The binder covers a stretch of β-strands and neighbouring loops on the large ribosomal subunit protein bL33c from Adiantum capillus-veneris. This surface mixes aromatic rings with threonines and positively charged side chains.

Target sequence: MANTKDARVTIALECTSCIQRKTSGKSAGLCRYTTRKNRRNTPARLELEKYCFHCHKHTLHKESKK

Starting design, an 85-residue minibinder: SERELLRGLKHFIQDQIDDLEMQGDPEADRLARQLREVLKANSAREMIRALRRVIERNRDADDAAAFLQNLRDVARYVDAILANQ

The predicted pose of the binder on its target:
């Protein structure tokens, strides 16, 4: 049914807490996940809770603009 | 601490497995199986060792290059923390 190989795209999910900390000049590195999504089923920017090594807990991660 | 790192690695790897299994792709399923073996490790050092083996085993998979780079970044980060212990 689905054409999965043409619809899959690589995206980066970046910890929103780390981005805010980096913007304020307190750099500890950026926690991010690189994953794949089906752009046909999920055209909107993805937001997921994922573990952040800098925050030591699950935080909101947002699909970055490319 | 190493115990906290192990918990974080388990969460990270489980999140990756969930993403892979949702794709419905045979190669993604194979990677998820390999990562389930990584979850069996009993220490952060052992888990990173196992994770690096998965990365090495799959380094020629064109579809997974970005995914593997993320795993390398996490392994590198955890290794740096362990070296500071």
């Amino acid at each position: 049914m689905a054409n999965t190989k043409d619809a899959r795209v690589t995206i980066a999910l970046e910890c929103t807490s780390c981005i805010q900390r980096k913007t304020s000049g307190k750099s500890a590195g950026l926690c991010r996940y690189t994953t794949r999504k089906n752009r046909r089923n999920t055209p909107a920017r993805l937001e997921l809770e994922k573990y952040c090594f800098h925050c030591h807990k699950h935080t909101l991660h947002k699909e970055s603009k490319k | 601490s190493e115990r906290e790192l192990l918990r974080g690695l388990k969460h990270f790897i489980q999140d990756q497995i969930d993403d892979l299994e949702m794709q419905g792709d045979p190669e993604a399923d194979r990677l998820a199986r390999q990562l389930r073996e990584v979850l069996k490790a009993n220490s952060a050092r052992e888990m990173i060792r196992a994770l690096r083996r998965v990365i090495e085993r799959n380094r020629d998979a064109d579809d997974a290059a970005a995914f593997l780079q993320n795993l390398r970044d996490v392994a590198r980060y955890v290794d740096a923390i362990l070296a500071n212990q």

At the outset, the binder's first helix lies across the target's Tyr33, Lys50, Tyr51 and Phe53, and its fourth helix also leans on Phe53. All structures and outcomes here are computed, and none has been confirmed by experiment. Each mutant carries one or two swaps in the working design, meaning the best binder up to that point.

## Position 11

What does H11Y do in the first helix? Predicted binding is improved, and the swap is kept. Like the histidine, Tyr11 rests against the target's Tyr51 and His58, so its larger ring may simply cover that patch better. Elsewhere, the binder's Asp19 and Asn70 gain hydrogen bonds to the target.

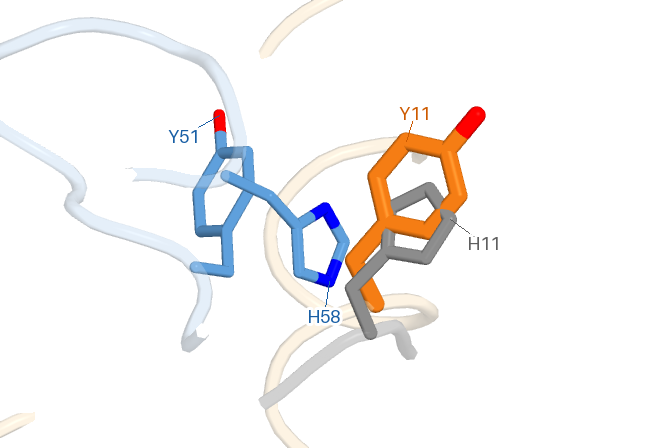
H11Y beside the target's Tyr51 and His58, with the old side chain gray, the new one orange and target residues blue. Here and below, any dashes link polar atoms that lie close in one sampled model; the description keeps to bonds found in a majority of the models.

## Positions 67 and 73

How do F67W and D73N fare together in the fourth helix? This mutant is expected to be a stronger binder and becomes the working design. Trp67 lies on the target's Thr35 and Arg36, as the phenylalanine did, while Asn73 settles against the target's Gly29, which the aspartate only grazed. The broader ring, the neutral amide or both could be responsible.

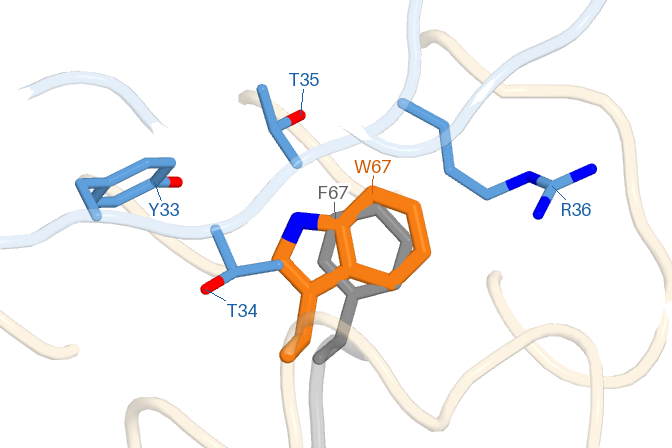
F67W with the target's Tyr33, Thr34, Thr35 and Arg36.

## Alanine at 12

What happens when F12A removes a ring from the first helix? The mutant is predicted to bind worse. Alanine still reaches the target's Phe53, but a methyl group probably covers much less of it. The backbone of the binder's Asp15 also loses its hydrogen bond to the target's Tyr33.

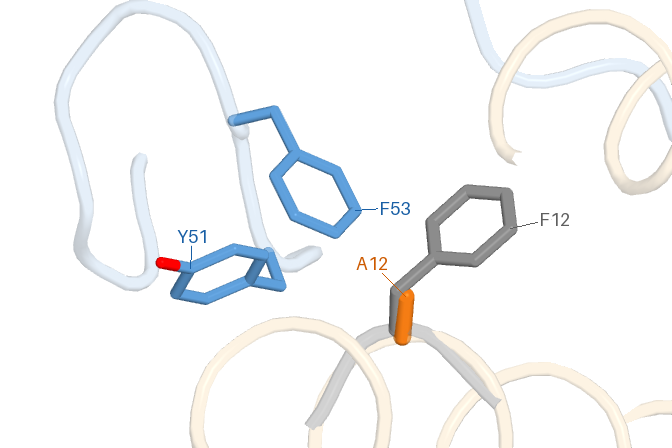
F12A near the target's Tyr51 and Phe53.

## Methionine at 12

And F12M, with a long, flexible hydrophobic chain? Predicted binding is reduced, so Phe12 stays. Methionine only brushes the target's Tyr51 and Phe53, and the same backbone hydrogen bond disappears. Taken with alanine, this suggests that the site prefers a flat aromatic ring.

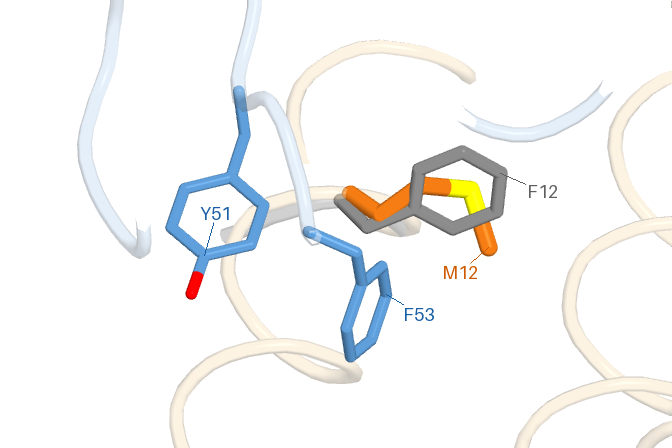
F12M near the target's Tyr51 and Phe53.

## Position 66

What comes of A66P in the fourth helix? Predicted binding is essentially unchanged, and alanine stays. Proline keeps the alanine's contacts with the target's Thr34 and Thr35 and adds Thr10 and Arg36. Salt bridges appear elsewhere, while the binder's Leu9 leaves the target's Phe53. Added contacts need not amount to a gain.

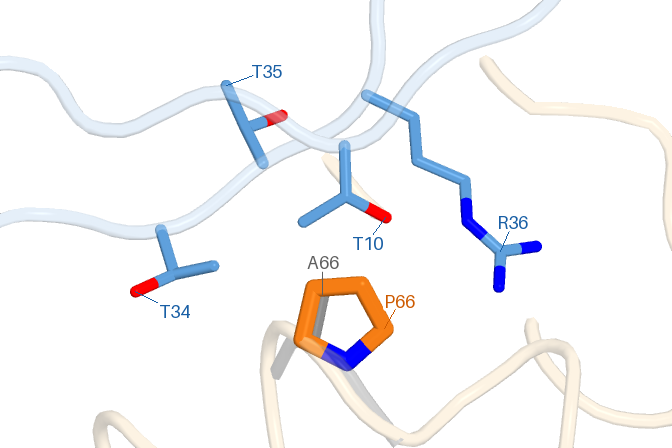
A66P with the target's Thr10, Thr34, Thr35 and Arg36.

## Positions 58 and 80

How does N58H in the third helix combine with A80D in the fourth? The pair is predicted to bind slightly more weakly and is dropped. Position 58 has no lasting contact with the target in either form. Asp80 forms a salt bridge with the target's Lys26, which alanine hardly reached, so the contacts do not explain the small loss.

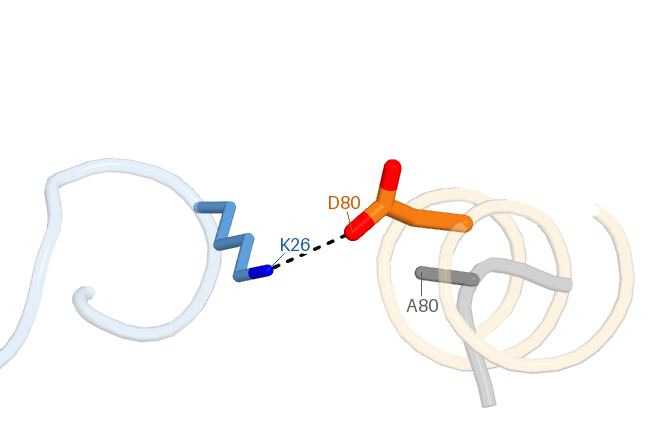
A80D beside the target's Lys26.

## Positions 19 and 67

What if D19Q and W67Q put glutamine on both interface helices? The mutant is expected to be a far weaker binder, and it cannot be placed reliably on the target. In the working design, Asp19 hydrogen-bonds to the target's Tyr33 and Thr35, and Trp67 covers the target's Thr35 and Arg36. Disturbing both may loosen the hold on that strand, though neither swap can be blamed alone.

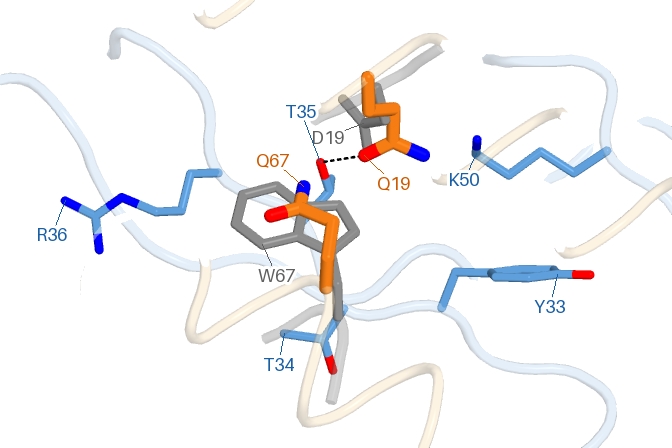
D19Q and W67Q with the target's Tyr33 to Arg36 and Lys50.

## Glutamate at 25

Does D25E, a longer acid in a binder loop, make a difference? Predicted binding stays about the same, and the swap is not kept. Aspartate forms a salt bridge with the target's Arg8, whereas glutamate only skims it. That bridge therefore seems dispensable.

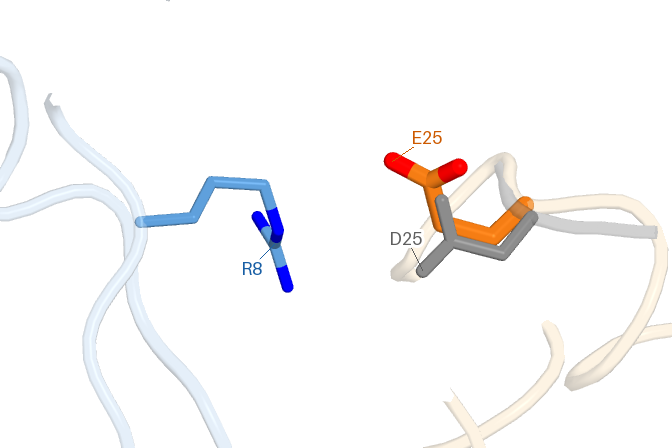
D25E beside the target's Arg8.

## Position 19

How does the first helix take D19W? The mutant is predicted to bind far worse. Tryptophan keeps a hydrogen bond to the target's Thr35 and reaches Leu46 and Leu48, but gives up the aspartate's hold on Tyr33. The binder's Trp67 and Gln23 also lose contacts with the target's Arg36 and Arg8, respectively, which suggests that the bulky ring displaces its neighbours.

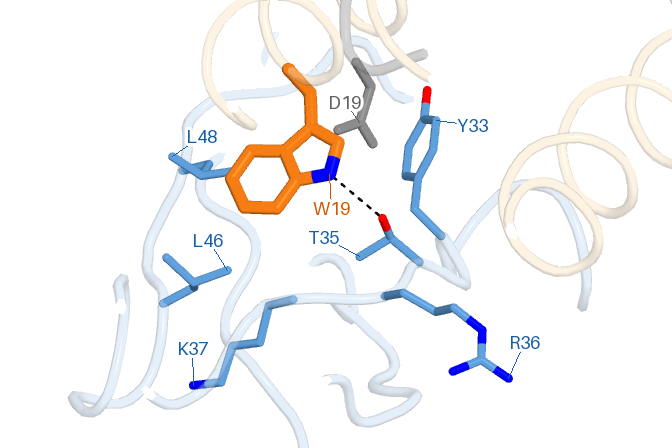
D19W among the target's Tyr33, Thr35, Arg36, Leu46 and Leu48.

## Positions 8 and 66

What follows from G8W in the first helix and A66Q in the fourth? Predicted binding is greatly reduced, and no dependable bound arrangement emerges. Gly8 sat at the fringe of the target's Tyr51 and Phe53, and Ala66 against the target's Thr34 and Thr35. Crowding at either site is plausible, but the two cannot be separated here.

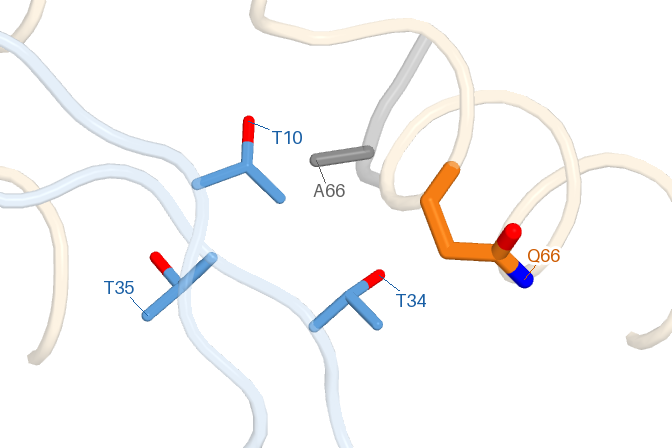
A66Q with the target's Thr10, Thr34 and Thr35.

## Positions 16 and 19

What about two hydrophobic swaps in the first helix, Q16V and D19L? The mutant is predicted to bind about as well as the working design, which stands. Valine meets the target's Tyr33 as glutamine did. Leucine trades the aspartate's hydrogen bonds for packing against the target's Tyr33, Thr35 and Lys50, and the binder's Asp15 gains a salt bridge to that lysine. At least alongside Val16, position 19 apparently need not be an acid.

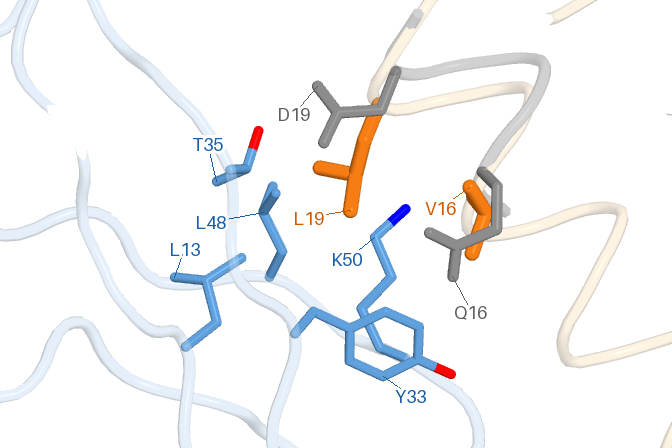
Q16V and D19L near the target's Tyr33, Thr35, Leu48 and Lys50.

## Position 77

What is the effect of Y77F, which removes a hydroxyl from the fourth helix? Predicted binding is about unchanged, and tyrosine stays. Either ring lies against the target's Leu30 and Phe53, with phenylalanine also meeting Ser27. The hydroxyl appears to contribute little.

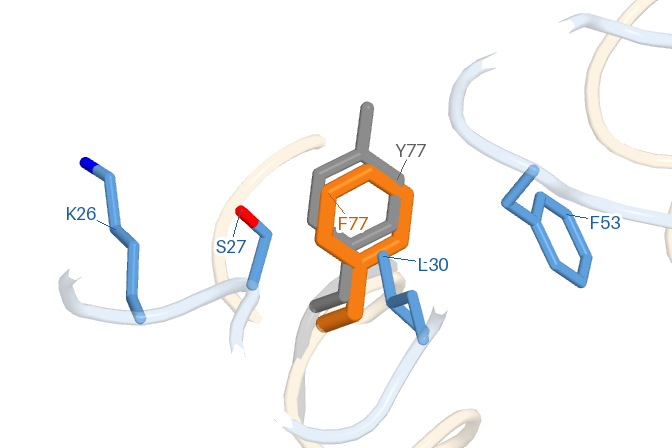
Y77F with the target's Lys26, Ser27, Leu30 and Phe53.

## Tyrosine at 25

How does the binder's loop respond to D25Y? This mutant is expected to be a weaker binder. The salt bridge to the target's Arg8 gives way to glancing contact with Arg8 and Arg36. Since glutamate loses that bridge at no clear cost, the likelier cause is the missing negative charge near these arginines, or the ring's bulk.

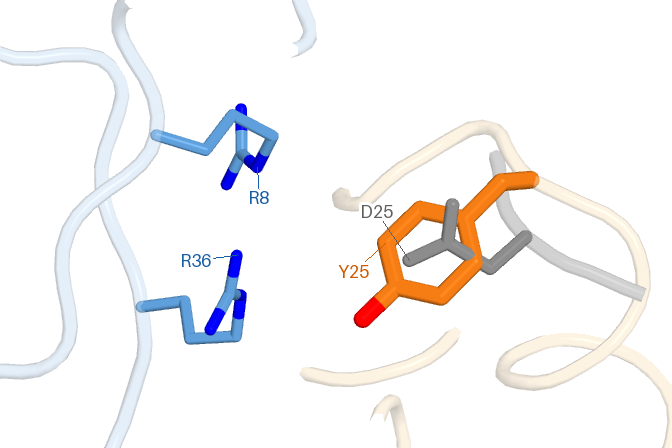
D25Y near the target's Arg8 and Arg36.

## Glutamine at 70

What does lengthening an amide with N70Q do in the fourth helix? The mutant is predicted to bind more weakly. Asparagine hydrogen-bonds to both the backbone and the side chain of the target's Thr34, whereas glutamine keeps only the backbone bond. The extra carbon may spoil that fit, and contacts along the binder's first helix shift too.

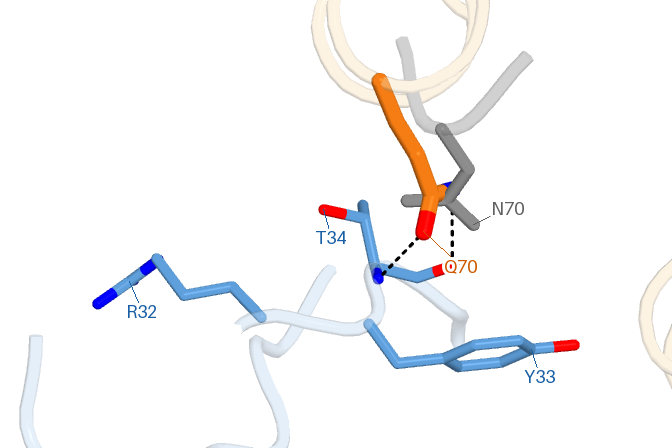
N70Q against the target's Arg32, Tyr33 and Thr34.

## Threonine at 70

And a shorter, branched side chain, with N70T? Predicted binding is reduced, so Asn70 stays. Threonine also bonds to the backbone of the target's Thr34, but loses the side-chain bond and the packing there. Both swaps point to asparagine having the reach this strand favors.

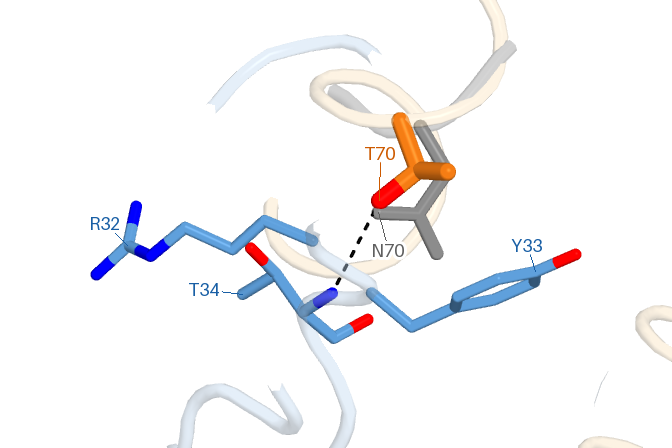
N70T against the target's Arg32, Tyr33 and Thr34.

## Position 16

What happens when Q16E adds a charge to the first helix? The mutant is predicted to bind slightly more tightly and becomes the working design. Glutamine rested on the target's Tyr33, whereas glutamate forms a salt bridge with the target's Lys50. The binder's Phe12 now meets Tyr33, but its Asp15 and Asp19 lose hydrogen bonds to that target residue, which may limit the gain.

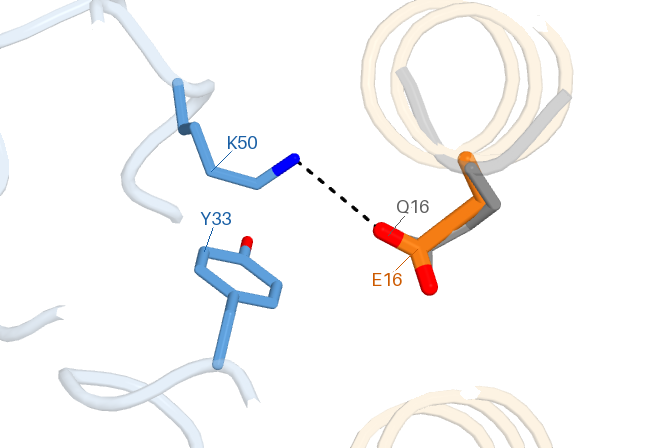
Q16E with the target's Tyr33 and Lys50.

## Positions 35 and 66

How does A66P fare when paired with L35A in the second helix? Predicted binding hardly moves, and neither swap is kept. The binder's position 35 makes no stable target contact before or after. Proline again adds the target's Thr10 and Arg36 to the alanine's contacts, and the binder's Asp63 gains salt bridges, perhaps offset by its Gln23 losing a hydrogen bond to the target's Arg8.

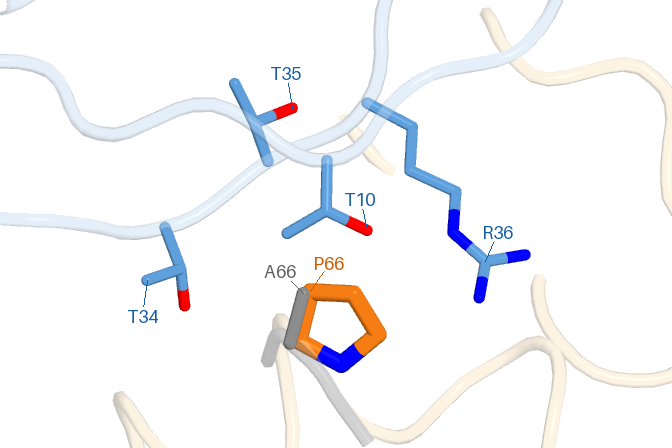
A66P beside the target's Thr10, Thr34, Thr35 and Arg36.

## Position 77 alongside Glu16

What does Y77F do now that the binder carries Glu16? It leaves predicted binding about the same, and tyrosine is retained. Phenylalanine loses touch with the target's Ser27 but stays on Leu30 and Phe53, again suggesting that the hydroxyl matters little.

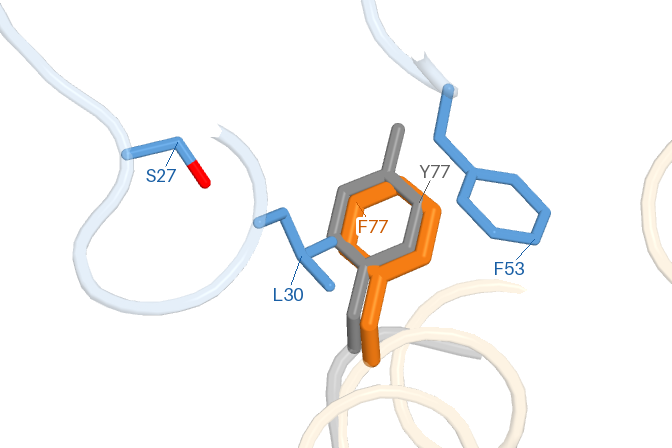
Y77F with the target's Ser27, Leu30 and Phe53.

## Positions 12 and 74

What results from trimming both interface helices with F12A and V74G? The mutant is predicted to bind far worse, with no trustworthy placement on the target. Phe12 lay against the target's Tyr33 and Phe53, and the binder's Val74 also met Phe53, so the pair probably strips that ring of its cover. Glycine may also destabilize the helix, though V74G is not tested alone.

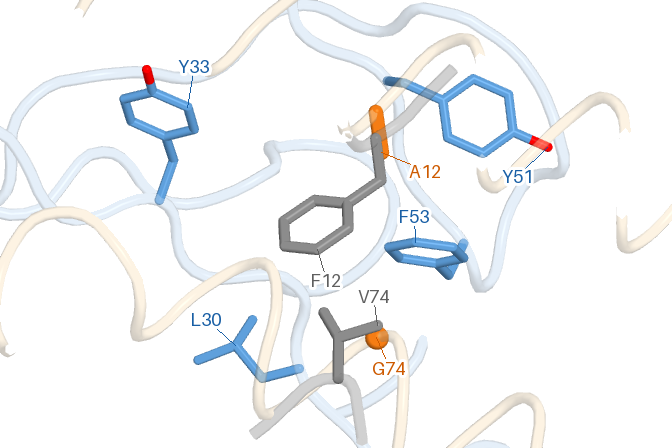
F12A and V74G with the target's Leu30, Tyr33, Tyr51 and Phe53.

## What this target wants

The best design overall carries H11Y, Q16E, F67W and D73N. It is expected to be a far stronger binder than the starting design, although its modelled interface is only moderately confident.

Final sequence: SERELLRGLKYFIQDEIDDLEMQGDPEADRLARQLREVLKANSAREMIRALRRVIERNRDADDAAAWLQNLRNVARYVDAILANQ

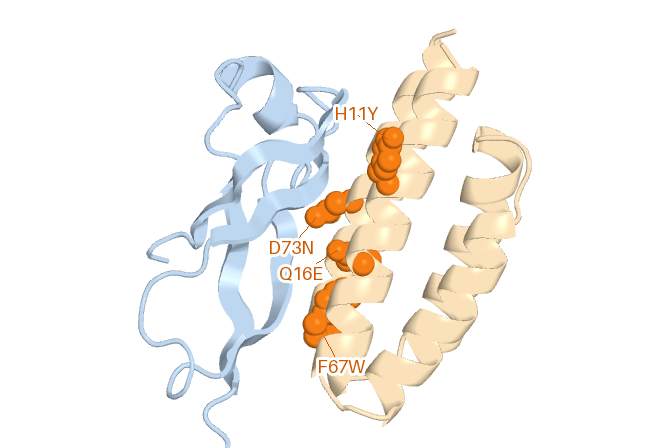
The whole final complex, with the target pale blue, the binder pale orange and side chains that differ from the start as orange spheres.

The predictions favor a binder whose first and fourth helices cover the target's aromatic residues. That means tyrosine at 11 against the target's Tyr51 and His58, and phenylalanine at 12, valine at 74 and either tyrosine or phenylalanine at 77 around the target's Phe53. Along the target's strand from Tyr33 to Arg36, they favor asparagine at 70, a compact alanine or proline at 66, and tryptophan at 67, whose benefit is seen only together with asparagine at 73. Position 19 suits aspartate, or leucine when paired with valine at 16. Acids suit position 25, near the target's Arg8, and, by a slight margin, position 16, near its Lys50.

The predictions disfavor replacing the ring at 12 with alanine or methionine, changing the reach of the binder's Asn70, and putting a bulky aromatic at 19 or 25. They also weigh against enlarging 8 and 66 together, placing glutamine at both 19 and 67, or trimming both 12 and 74.